# Side-chain substitutions in an antibody Fv against a PqqD family protein

The binder covers a face of its target, a PqqD family protein from Cyanobacteriota, formed by short strands, their connecting loops and a neighbouring helix. All structures and binding effects described here are computed, and none has been measured.

Target sequence: MTSQTLKISPTSMISPAQNQIASELGGEAVILNLESGMYYGLNEVGASVWEFIQKPCTFASILEHLLAEYDVQPDICEHDLNTILSEMQHAHLIEVSDETVE

Starting Fv: VH: EVQLVESGGGLVQPGGSLRLSCAASGYTFSDFVRNWVRQAPGKGLEWVGWISPIIELATYAADFKRRFTFSLDTSKSTAYLQMNSLRAEDTAVYYCAKIGEMYVHPDPPLHVWGQGTLVTVSS VL: DIQMTQSPSSLSASVGDRVTITCSASQDIDYPLNWYQQKPGKAPKVLIYFADELESGVPSRFSGSGSGTDFTLTISSLQPEDFATYYCQQYYQAPQTFGQGTKVEIK

Co-folded model of the target and the binder:
């Protein structure tokens, strides 16, 4: 779901939200949100992002990681990363801390 | 092709027990969630609950938590619904389904319903 | 628990008519809402997921819209095979809940 995609600043800090259980198999992941009782599936790219953000990091560092891992144009990768993180934020799977002025 | 097939329905007396099975086949994401949804004759759909094979944690709608138990046999790709202390109002077609979960990133989700299995609770 | 209320409970329409079915949630559920079609003796079939996404293989005359508390399923030009009962379902929060259903009869 991308109809309310928010633009995340390159310096925003990304970290996993609390109250969830995740498990990984075959390069994909499933996350259970314990507050809502709802399951979220992550494909291979989403699972890679999820693993990377288990230690708080910036949007820019995630993008650098993805560009090193995948053969993709930087502007396409940035757009896709913003979409992934916005969907995770909307699903309450991550926290985005923007210490810069919005 | 992913398929879900229910079995184990039948006629049972009030107060009795019955175990339903939901077998999955075909290519599947191993975290394939198993919902149980029931439909009484001539009535609407009612969510019973669900369980994830990979997390092995179940969630039940409140009315079922004390009498119904979900379990899994991952080696057979099969989920079970154990129903105890059955009542006449439990008469319904019981479906298993992969529905109602979210995907992060634009892959289309997989939706699958089984054909249903009829449970009749009657003296 | 989140209550889902469908309107109307039933309707009759002619082939070619535009049909609209509504589903109202008792609280804001954002987008996680599916629409199902069920024909007699058959399992339900997903038509629309996440409020407005068309399921693969479903004819384009079906569309969904809405967010928050008010959702709509639209059939732009009713066909004879669209005789069925339609259900909405929220999956914003467990327990997942269904609307009571809308029976569509073709004149």
């Amino acid at each position: 779901m991308t109809s309310q995609t928010l633009k995340i600043s390159p310096t925003s800090m990304i970290s996993p939200a609390q109250n969830q259980i995740a498990s990984e198999l075959g390069g994909e992941a499933v996350i259970l949100n314990l507050e809502s009782g709802m399951y979220y599936g992550l494909n291979e790219v989403g699972a890679s992002v999820w693993e990377f953000i288990q230690k708080p990091c910036t949007f820019a560092s995630i993008l650098e990681h993805l560009l090193a891992e995948y053969d993709v144009q930087p502007d396409i990768c940035e757009h896709d990363l913003n979409t992934i993180l916005s969907e995770m934020q909307h699903a309450h799977l991550i926290e985005v801390s923007d210490e810069t002025v919005e | 092709e992913v398929q879900l097939v229910e079995s184990g329905g039948g006629l049972v007396q009030p107060g009795g027990s019955l175990r339903l099975s939901c077998a999955a086949s075909g290519y599947t994401f191993s975290d394939f969630v198993r919902n149980w949804v029931r439909q009484a004759p001539g009535k609407g759909l009612e969510w019973v609950g669900w369980i994830s094979p990979i997390i092995e944690l179940a969630t039940y709608a409140a009315d079922f938590k004390r009498r119904f138990t979900f379990s899994l046999d991952t080696s057979k790709s099969t989920a079970y619904l154990q129903m105890n202390s059955l009542r006449a109002e439990d008469t319904a077609v019981y479906y298993c389904a992969k529905i109602g979960e979210m995907y992060v990133h634009p892959d289309p989700p997989l939706h699958v319903w089984g054909q249903g299995t009829l449970v009749t609770v009657s003296s | 628990d989140i209550q889902m209320t469908q309107s109307p409970s039933s309707l009759s329409a002619s082939v070619g008519d535009r049909v609209t079915i509504t589903c109202s949630a008792s609280q804001d559920i954002d987008y996680p809402l599916n629409w199902y079609q069920q024909k007699p003796g058959k399992a339900p079939k997903v038509l629309i997921y996440f409020a407005d996404e068309l399921e693969s293989g479903v004819p384009s005359r079906f569309s969904g819209s809405g967010s928050g508390t008010d959702f709509t399923l639209t059939i732009s030009s009713l066909q004879p095979e669209d005789f069925a009962t339609y259900y909405c379902q929220q999956y914003y929060q467990a327990p997942q809940t269904f609307g009571q259903g809308t029976k569509v009869e073709i004149k």

Numbering is sequential along each chain. Binder residues are marked heavy or light, and unmarked residues belong to the target. Each round is compared with the working design, the best so far, which begins as the starting Fv.

Round 1. Heavy Y103N + light D30T + light Y31T gives a large predicted loss. Heavy Tyr103 originally lies against Gly41, light Asp30 hydrogen-bonds to His90, and light Tyr31 contacts Gln4. Removing the rings and the charge may weaken any of these contacts, but the variant cannot be placed reliably on the target.

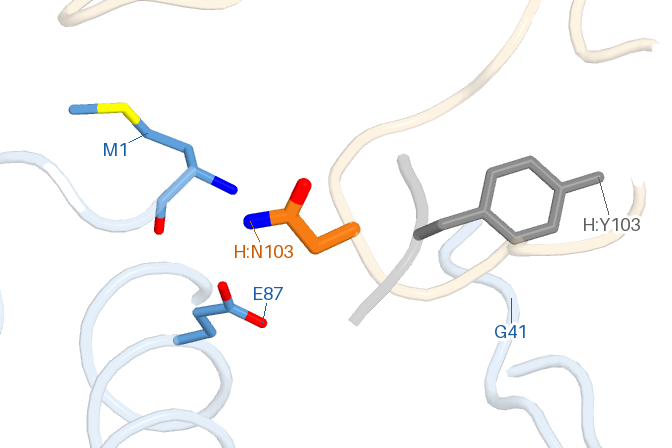
Heavy Y103N overlaid on the earlier pose near Gly41 and Glu87, with the old side chain gray, the new one orange and target residues blue. Here and below, any dashes link polar atoms that lie close in one sampled model; the text counts only contacts that most of the models share.

Round 2. Heavy F29L + heavy V104L + light Y92R leaves predicted binding essentially unchanged. Heavy Leu104 keeps the valine's backbone hydrogen bond with Gly41 and its contacts with Leu42 and Met88, and adds Tyr40. Light Arg92 hydrogen-bonds to His92, while heavy position 29 stays peripheral. The extra contacts bring no net benefit, and the starting design stays.

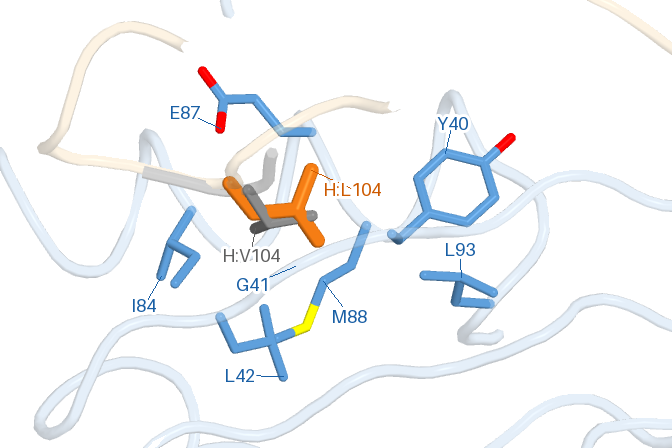
Heavy V104L among Tyr40, Gly41, Leu42 and Met88.

Round 3. Heavy M102K alone is predicted to impair binding severely. The methionine rests on Tyr40 while its backbone pairs with Tyr39 and Gly41. Lysine could offer the same backbone bonds, so the likely problem is a charged tip where a nonpolar one fits, although the variant's position is too uncertain to confirm this.

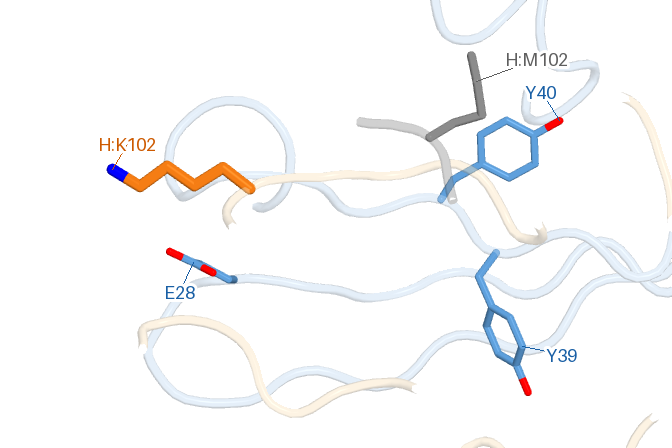
Heavy M102K overlaid on the earlier pose beside Tyr39 and Tyr40.

Round 4. Heavy I55P + heavy L57I + heavy H105D produces a predicted loss. Heavy Ile55 and Leu57 normally cover Leu32 and engage Tyr39, while heavy His105 contacts Asn43, Ile84 and Glu87. Proline may distort its loop, and aspartate may be repelled by Glu87. No dependable model of the complex emerges to test either idea.

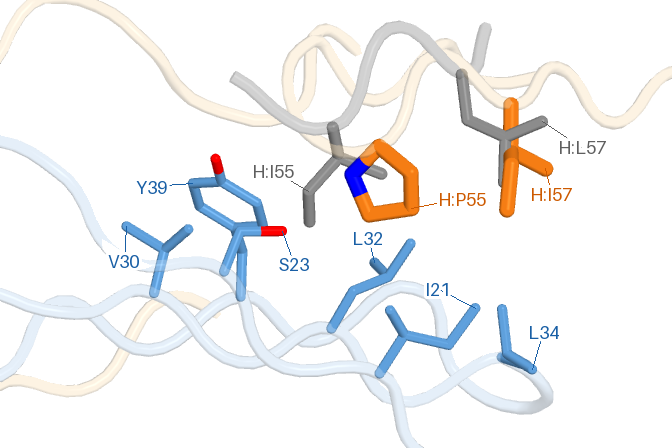
Heavy I55P + heavy L57I near Val30, Leu32 and Tyr39.

Round 5. Heavy F29S + heavy D31N + heavy H105D brings a large predicted loss, with no settled binding arrangement. Heavy Phe29 only grazes the target, and heavy Asp31 has no lasting contact. Suspicion again falls on an acid at heavy 105 near Glu87, though losing the phenylalanine could also unsettle its loop.

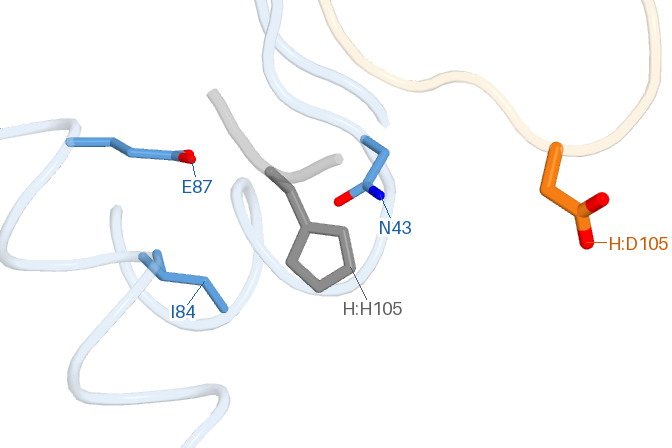
Heavy H105D overlaid on the earlier pose near Asn43, Ile84 and Glu87.

Round 6. Heavy V104L + light Y91H + light Q96Y is predicted to impair binding greatly. The leucine is tolerated in round 2, which points toward the light substitutions. Light Tyr91 sits against Met38 and light Gln96 brushes it, so the new rings may fit poorly around that methionine. Their actual placement is unresolved.

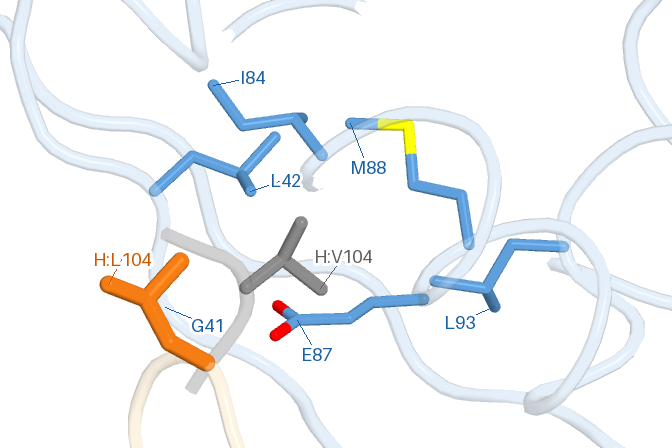
Heavy V104L near Gly41, Leu42 and Met88.

Round 7. With heavy S52D + heavy D107F + light A94V, the predicted loss is large. Heavy Ser52 adjoins Tyr39, heavy Asp107 hydrogen-bonds to Asn43, and light Ala94 fits against Gly37 while pairing with the Ser36 backbone. Added charge, a lost polar partner or crowding could each be responsible, and the variant yields no trustworthy pose.

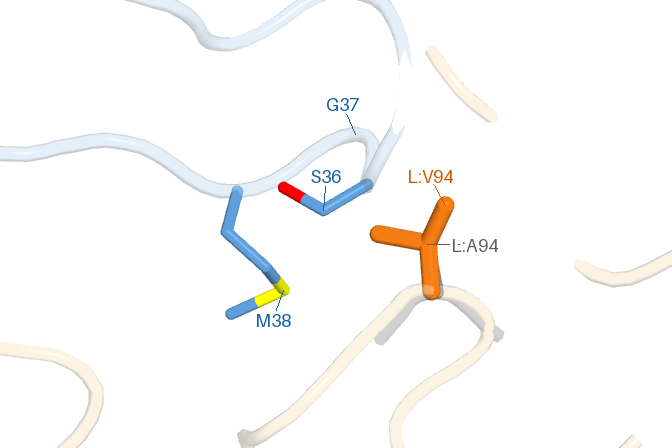
Light A94V overlaid on the earlier pose beside Ser36 and Gly37.

Round 8. Heavy V33F + light Y92N + light A94H also gives a large predicted loss. Rings replace small side chains at heavy Val33, against Tyr39, and light Ala94, against Gly37, whereas light Tyr92 has little contact to lose. Crowding is plausible, but the new contacts cannot be determined.

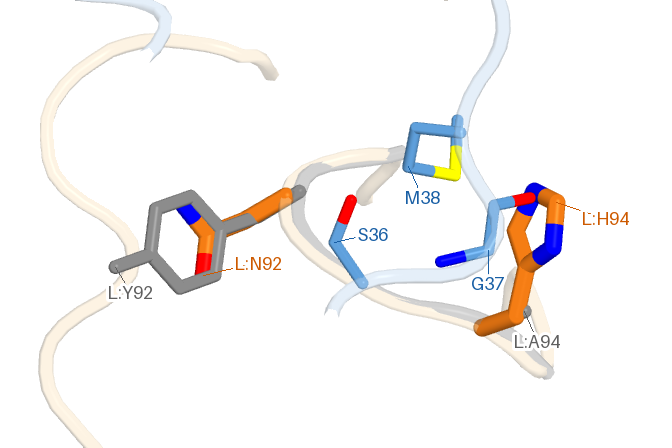
Light A94H + light Y92N overlaid on the earlier pose near Ser36, Gly37 and Met38.

Round 9. Heavy E101I + heavy M102N + light D30Y is predicted to impair binding. Heavy Glu101 only skims Tyr39, but the other substitutions remove the methionine on Tyr40 and the acid bonded to His90. Either removal could matter, and the pose is uncertain. The starting Fv remains the working design.

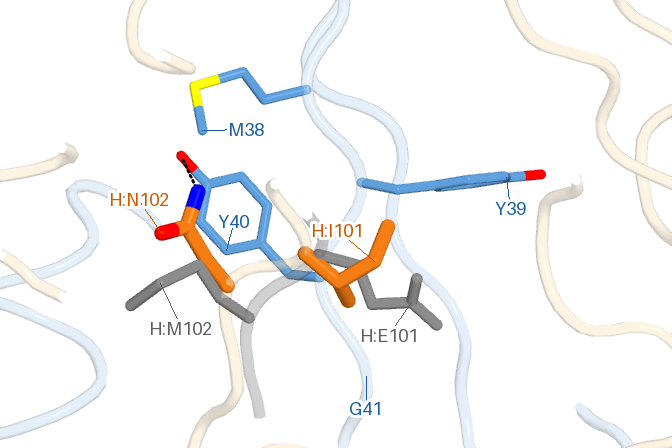
Heavy M102N + heavy E101I beside Tyr39, Tyr40 and Gly41.

Round 10. Heavy D31N + heavy Y103T + heavy H105F gives a large predicted gain, and the pose shifts. Heavy Phe105 leaves the histidine's site by Asn43, Ile84 and Glu87 for Val45, Tyr70, Val72, Cys77 and Asp80, a mostly nonpolar patch that should suit its ring. Heavy Thr103 meets Asn43, where the tyrosine met Gly41, and heavy Asn31 hydrogen-bonds to Glu28 and the Leu25 backbone. Heavy Met102 gains Leu42, Ile84 and Glu87, although some backbone pairing with Tyr39 and Gly41 is lost. The substitutions share the credit and enter the working design together.

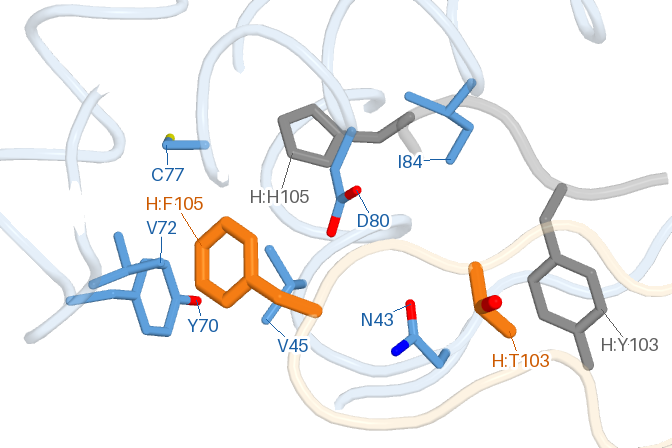
Heavy H105F + heavy Y103T near Asn43, Val45, Tyr70, Val72 and Cys77, with the old binder overlaid on the new pose.

Round 11. Heavy I55L is predicted to improve binding and is carried forward. The isoleucine contacts Tyr39, whereas leucine reaches Ala22 and Val30. Moving the branch one carbon outward probably suits these small nonpolar residues, even though heavy Asn31 loses Glu28 and heavy Leu57 loses its backbone bond to Tyr39.

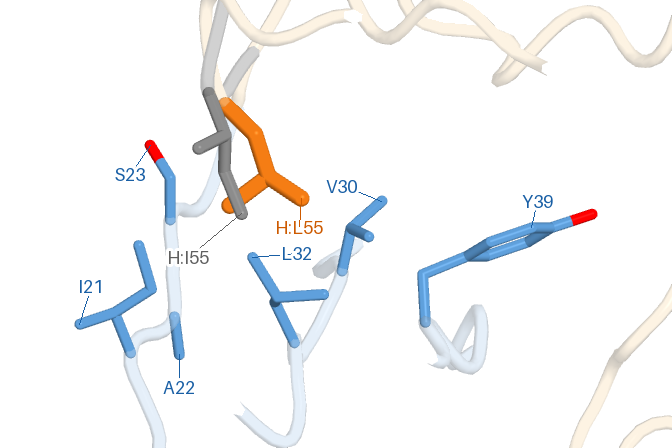
Heavy I55L near Ala22, Val30 and Tyr39.

Round 12. Heavy L57R + heavy F105I + light Y31R causes a large predicted loss. Heavy Ile105 still meets Val45, Tyr70 and Val72 but loses Cys77 and the backbone bond to Asp80, suggesting that it fills the patch less well. Heavy Arg57 gives up a faint contact with Leu32. Light Arg31 keeps His90 and adds a hydrogen bond to Thr5, without rescuing the combination.

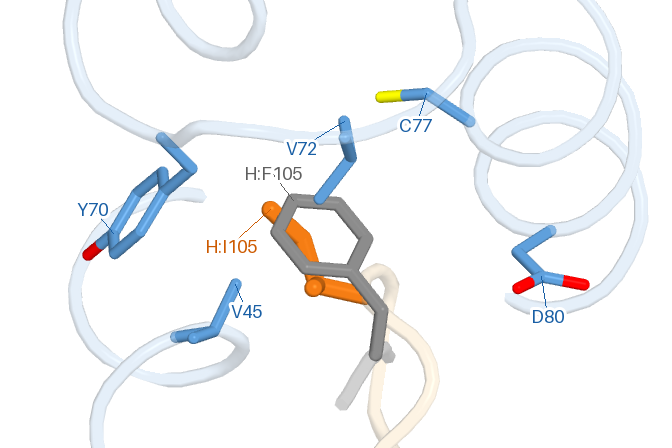
Heavy F105I among Val45, Tyr70, Val72, Cys77 and Asp80.

Round 13. Heavy E101G + light D30Y + light Y31R is predicted to impair binding sharply. Heavy position 101 loses Gly41, and glycine may loosen the loop. Light Tyr30 touches His90 without the aspartate's hydrogen bond, and light Arg31 leaves His90 altogether. A weaker hold on this histidine is one likely contributor.

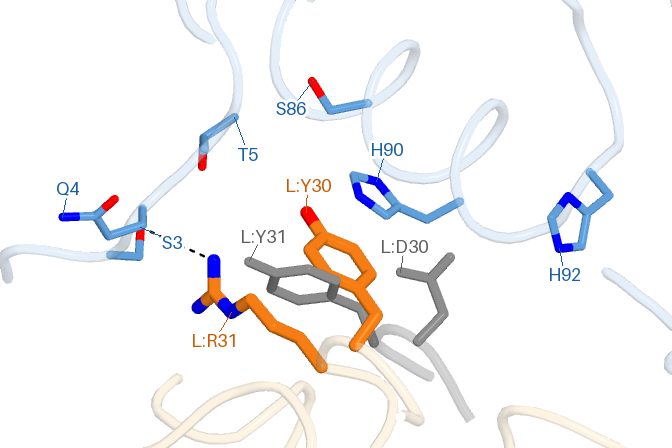
Light D30Y + light Y31R near Thr5, His90 and His92.

Round 14. Heavy F29V + heavy G100Y + heavy V104H yields a predicted gain and becomes the working design. Heavy Tyr100 keeps the glycine's backbone bond with Gly41 and adds a ring against Met38 and Tyr39. Heavy His104 lies against Asn43, giving up Val45 and Ile84, and heavy Val29 loses the contact with Gly26. Heavy Thr103 now hydrogen-bonds to Glu87. The added ring and bonds may outweigh the losses, but no substitution is tested separately.

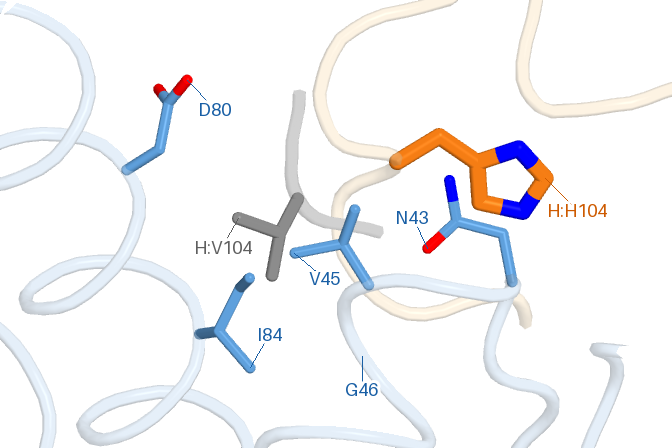
Heavy V104H near Asn43, Val45 and Ile84.

Round 15. Light D30L by itself gives a large predicted loss. Leucine touches His90 and His92 but cannot accept the hydrogen bond that aspartate takes from His90, and heavy Tyr100 also slips off Met38 and Tyr39. The polar interaction appears to matter more than added nonpolar contact, consistent with the threonine and tyrosine variants.

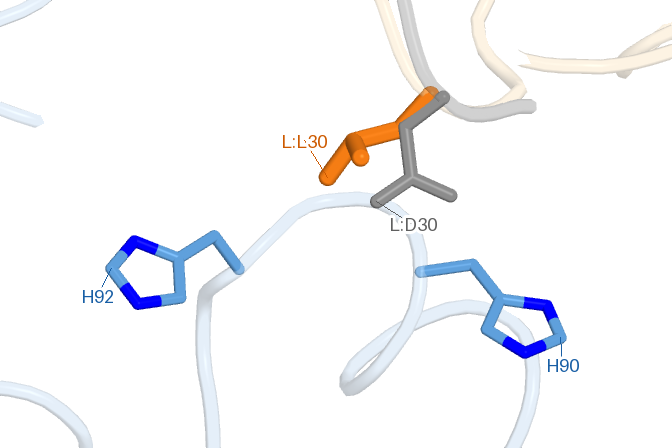
Light D30L beside His90 and His92.

Round 16. Heavy Y100E + light Y31F + light F50L is predicted to impair binding heavily. Heavy Glu100 loses Met38, Tyr39 and the backbone bond with Gly41. Light Leu50 loses Tyr40 and scarcely reaches Glu87, while light Phe31 keeps His90 but not Ser3. Removing rings from both sides of the Met38 to Tyr40 segment probably accounts for much of the effect.

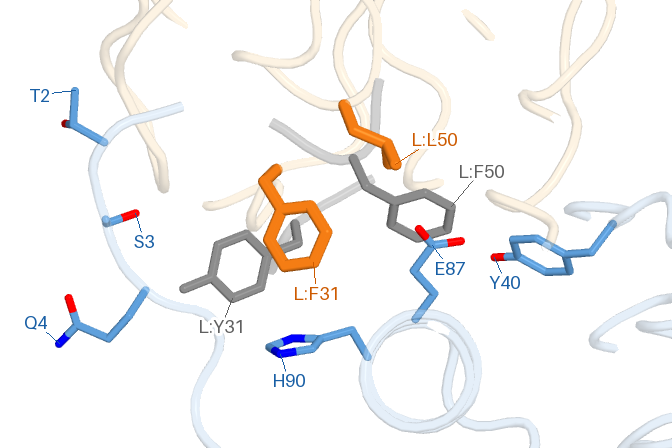
Light Y31F + light F50L near Ser3, Tyr40, Glu87 and His90.

Round 17. A large predicted loss follows heavy M102Y + heavy T103H + light P32V. Heavy Tyr102 keeps Tyr40 and Glu87 and gains Ala91, but loses Leu42, Met88 and backbone pairing with Gly41. A rigid ring may be unable to follow the methionine's path. Heavy His103 preserves the bonds to Glu87, and light Val32 loses only marginal contacts.

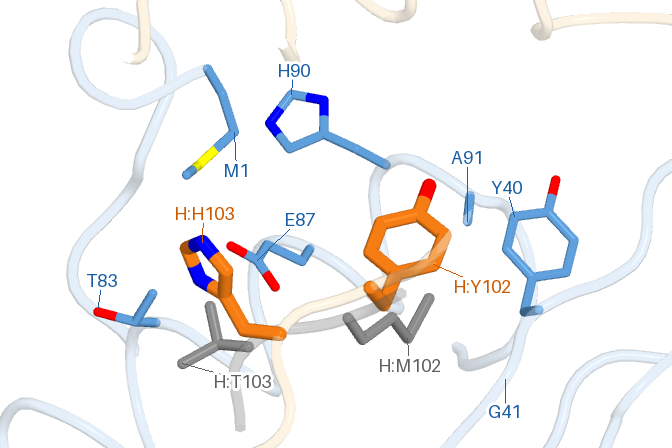
Heavy M102Y + heavy T103H near Tyr40, Gly41, Thr83, Glu87 and Ala91.

Round 18. Heavy F105L + light P32T + light Y92N results in a predicted loss. Heavy Leu105 retains the phenylalanine's partners, Asn43, Val45, Cys77 and Asp80. Light Asn92 loses His92, light Thr32 has no steady partner, and heavy Thr103 lets go of Thr83 and Glu87. The contacts do not reveal which substitution is responsible.

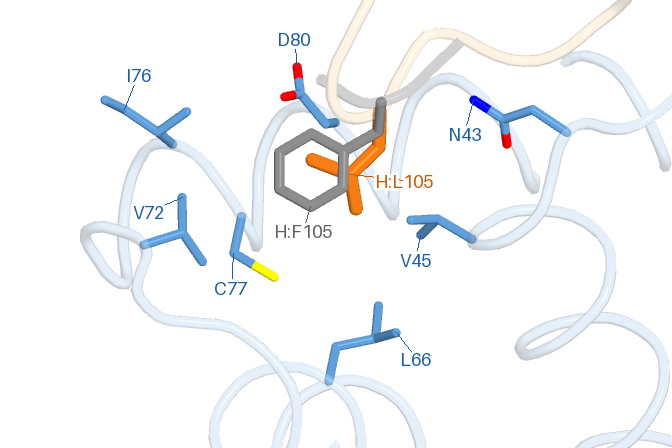
Heavy F105L near Asn43, Val45, Cys77 and Asp80.

The best design is that of round 14, heavy F29V + D31N + I55L + G100Y + Y103T + V104H + H105F, with the light chain unchanged. Its modelled interface is confident, and its predicted gain over the start is large.

Final Fv: VH: EVQLVESGGGLVQPGGSLRLSCAASGYTVSNFVRNWVRQAPGKGLEWVGWISPILELATYAADFKRRFTFSLDTSKSTAYLQMNSLRAEDTAVYYCAKIYEMTHFPDPPLHVWGQGTLVTVSS VL: DIQMTQSPSSLSASVGDRVTITCSASQDIDYPLNWYQQKPGKAPKVLIYFADELESGVPSRFSGSGSGTDFTLTISSLQPEDFATYYCQQYYQAPQTFGQGTKVEIK

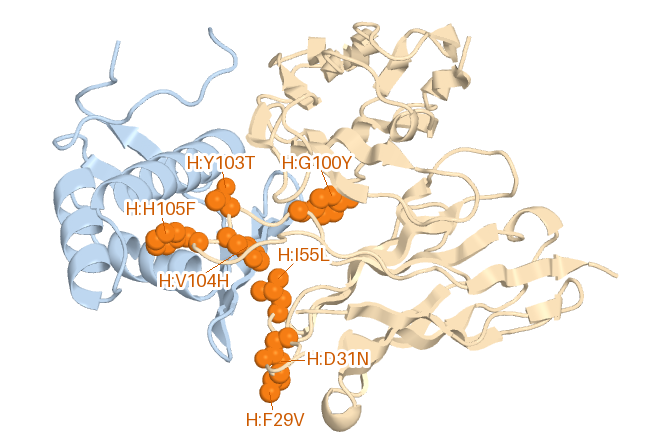
The final complex, with the target pale blue, the binder pale orange and side chains that differ from the start as orange spheres.

The predictions favor a binder that pairs its backbone with the Met38 to Gly41 strand and surrounds it with nonpolar side chains. Flexible heavy Met102 reaches Tyr40, Leu42 and Met88, while heavy Tyr100, light Phe50 and light Tyr91 supply flanking rings. Heavy Phe105 suits the patch at Val45 and Cys77, and heavy Leu55 suits Val30. Toward the helix, the predictions favor hydrogen-bonding partners: light Asp30 for His90 and heavy Thr103 for Glu87.

The clearest substitutions to avoid, each tested alone, are lysine at heavy 102 and leucine at light 30. Evidence from combinations also argues against acids at heavy 100 or 105, smaller side chains at heavy 105 or light 50, and added bulk at heavy 33 or light 94.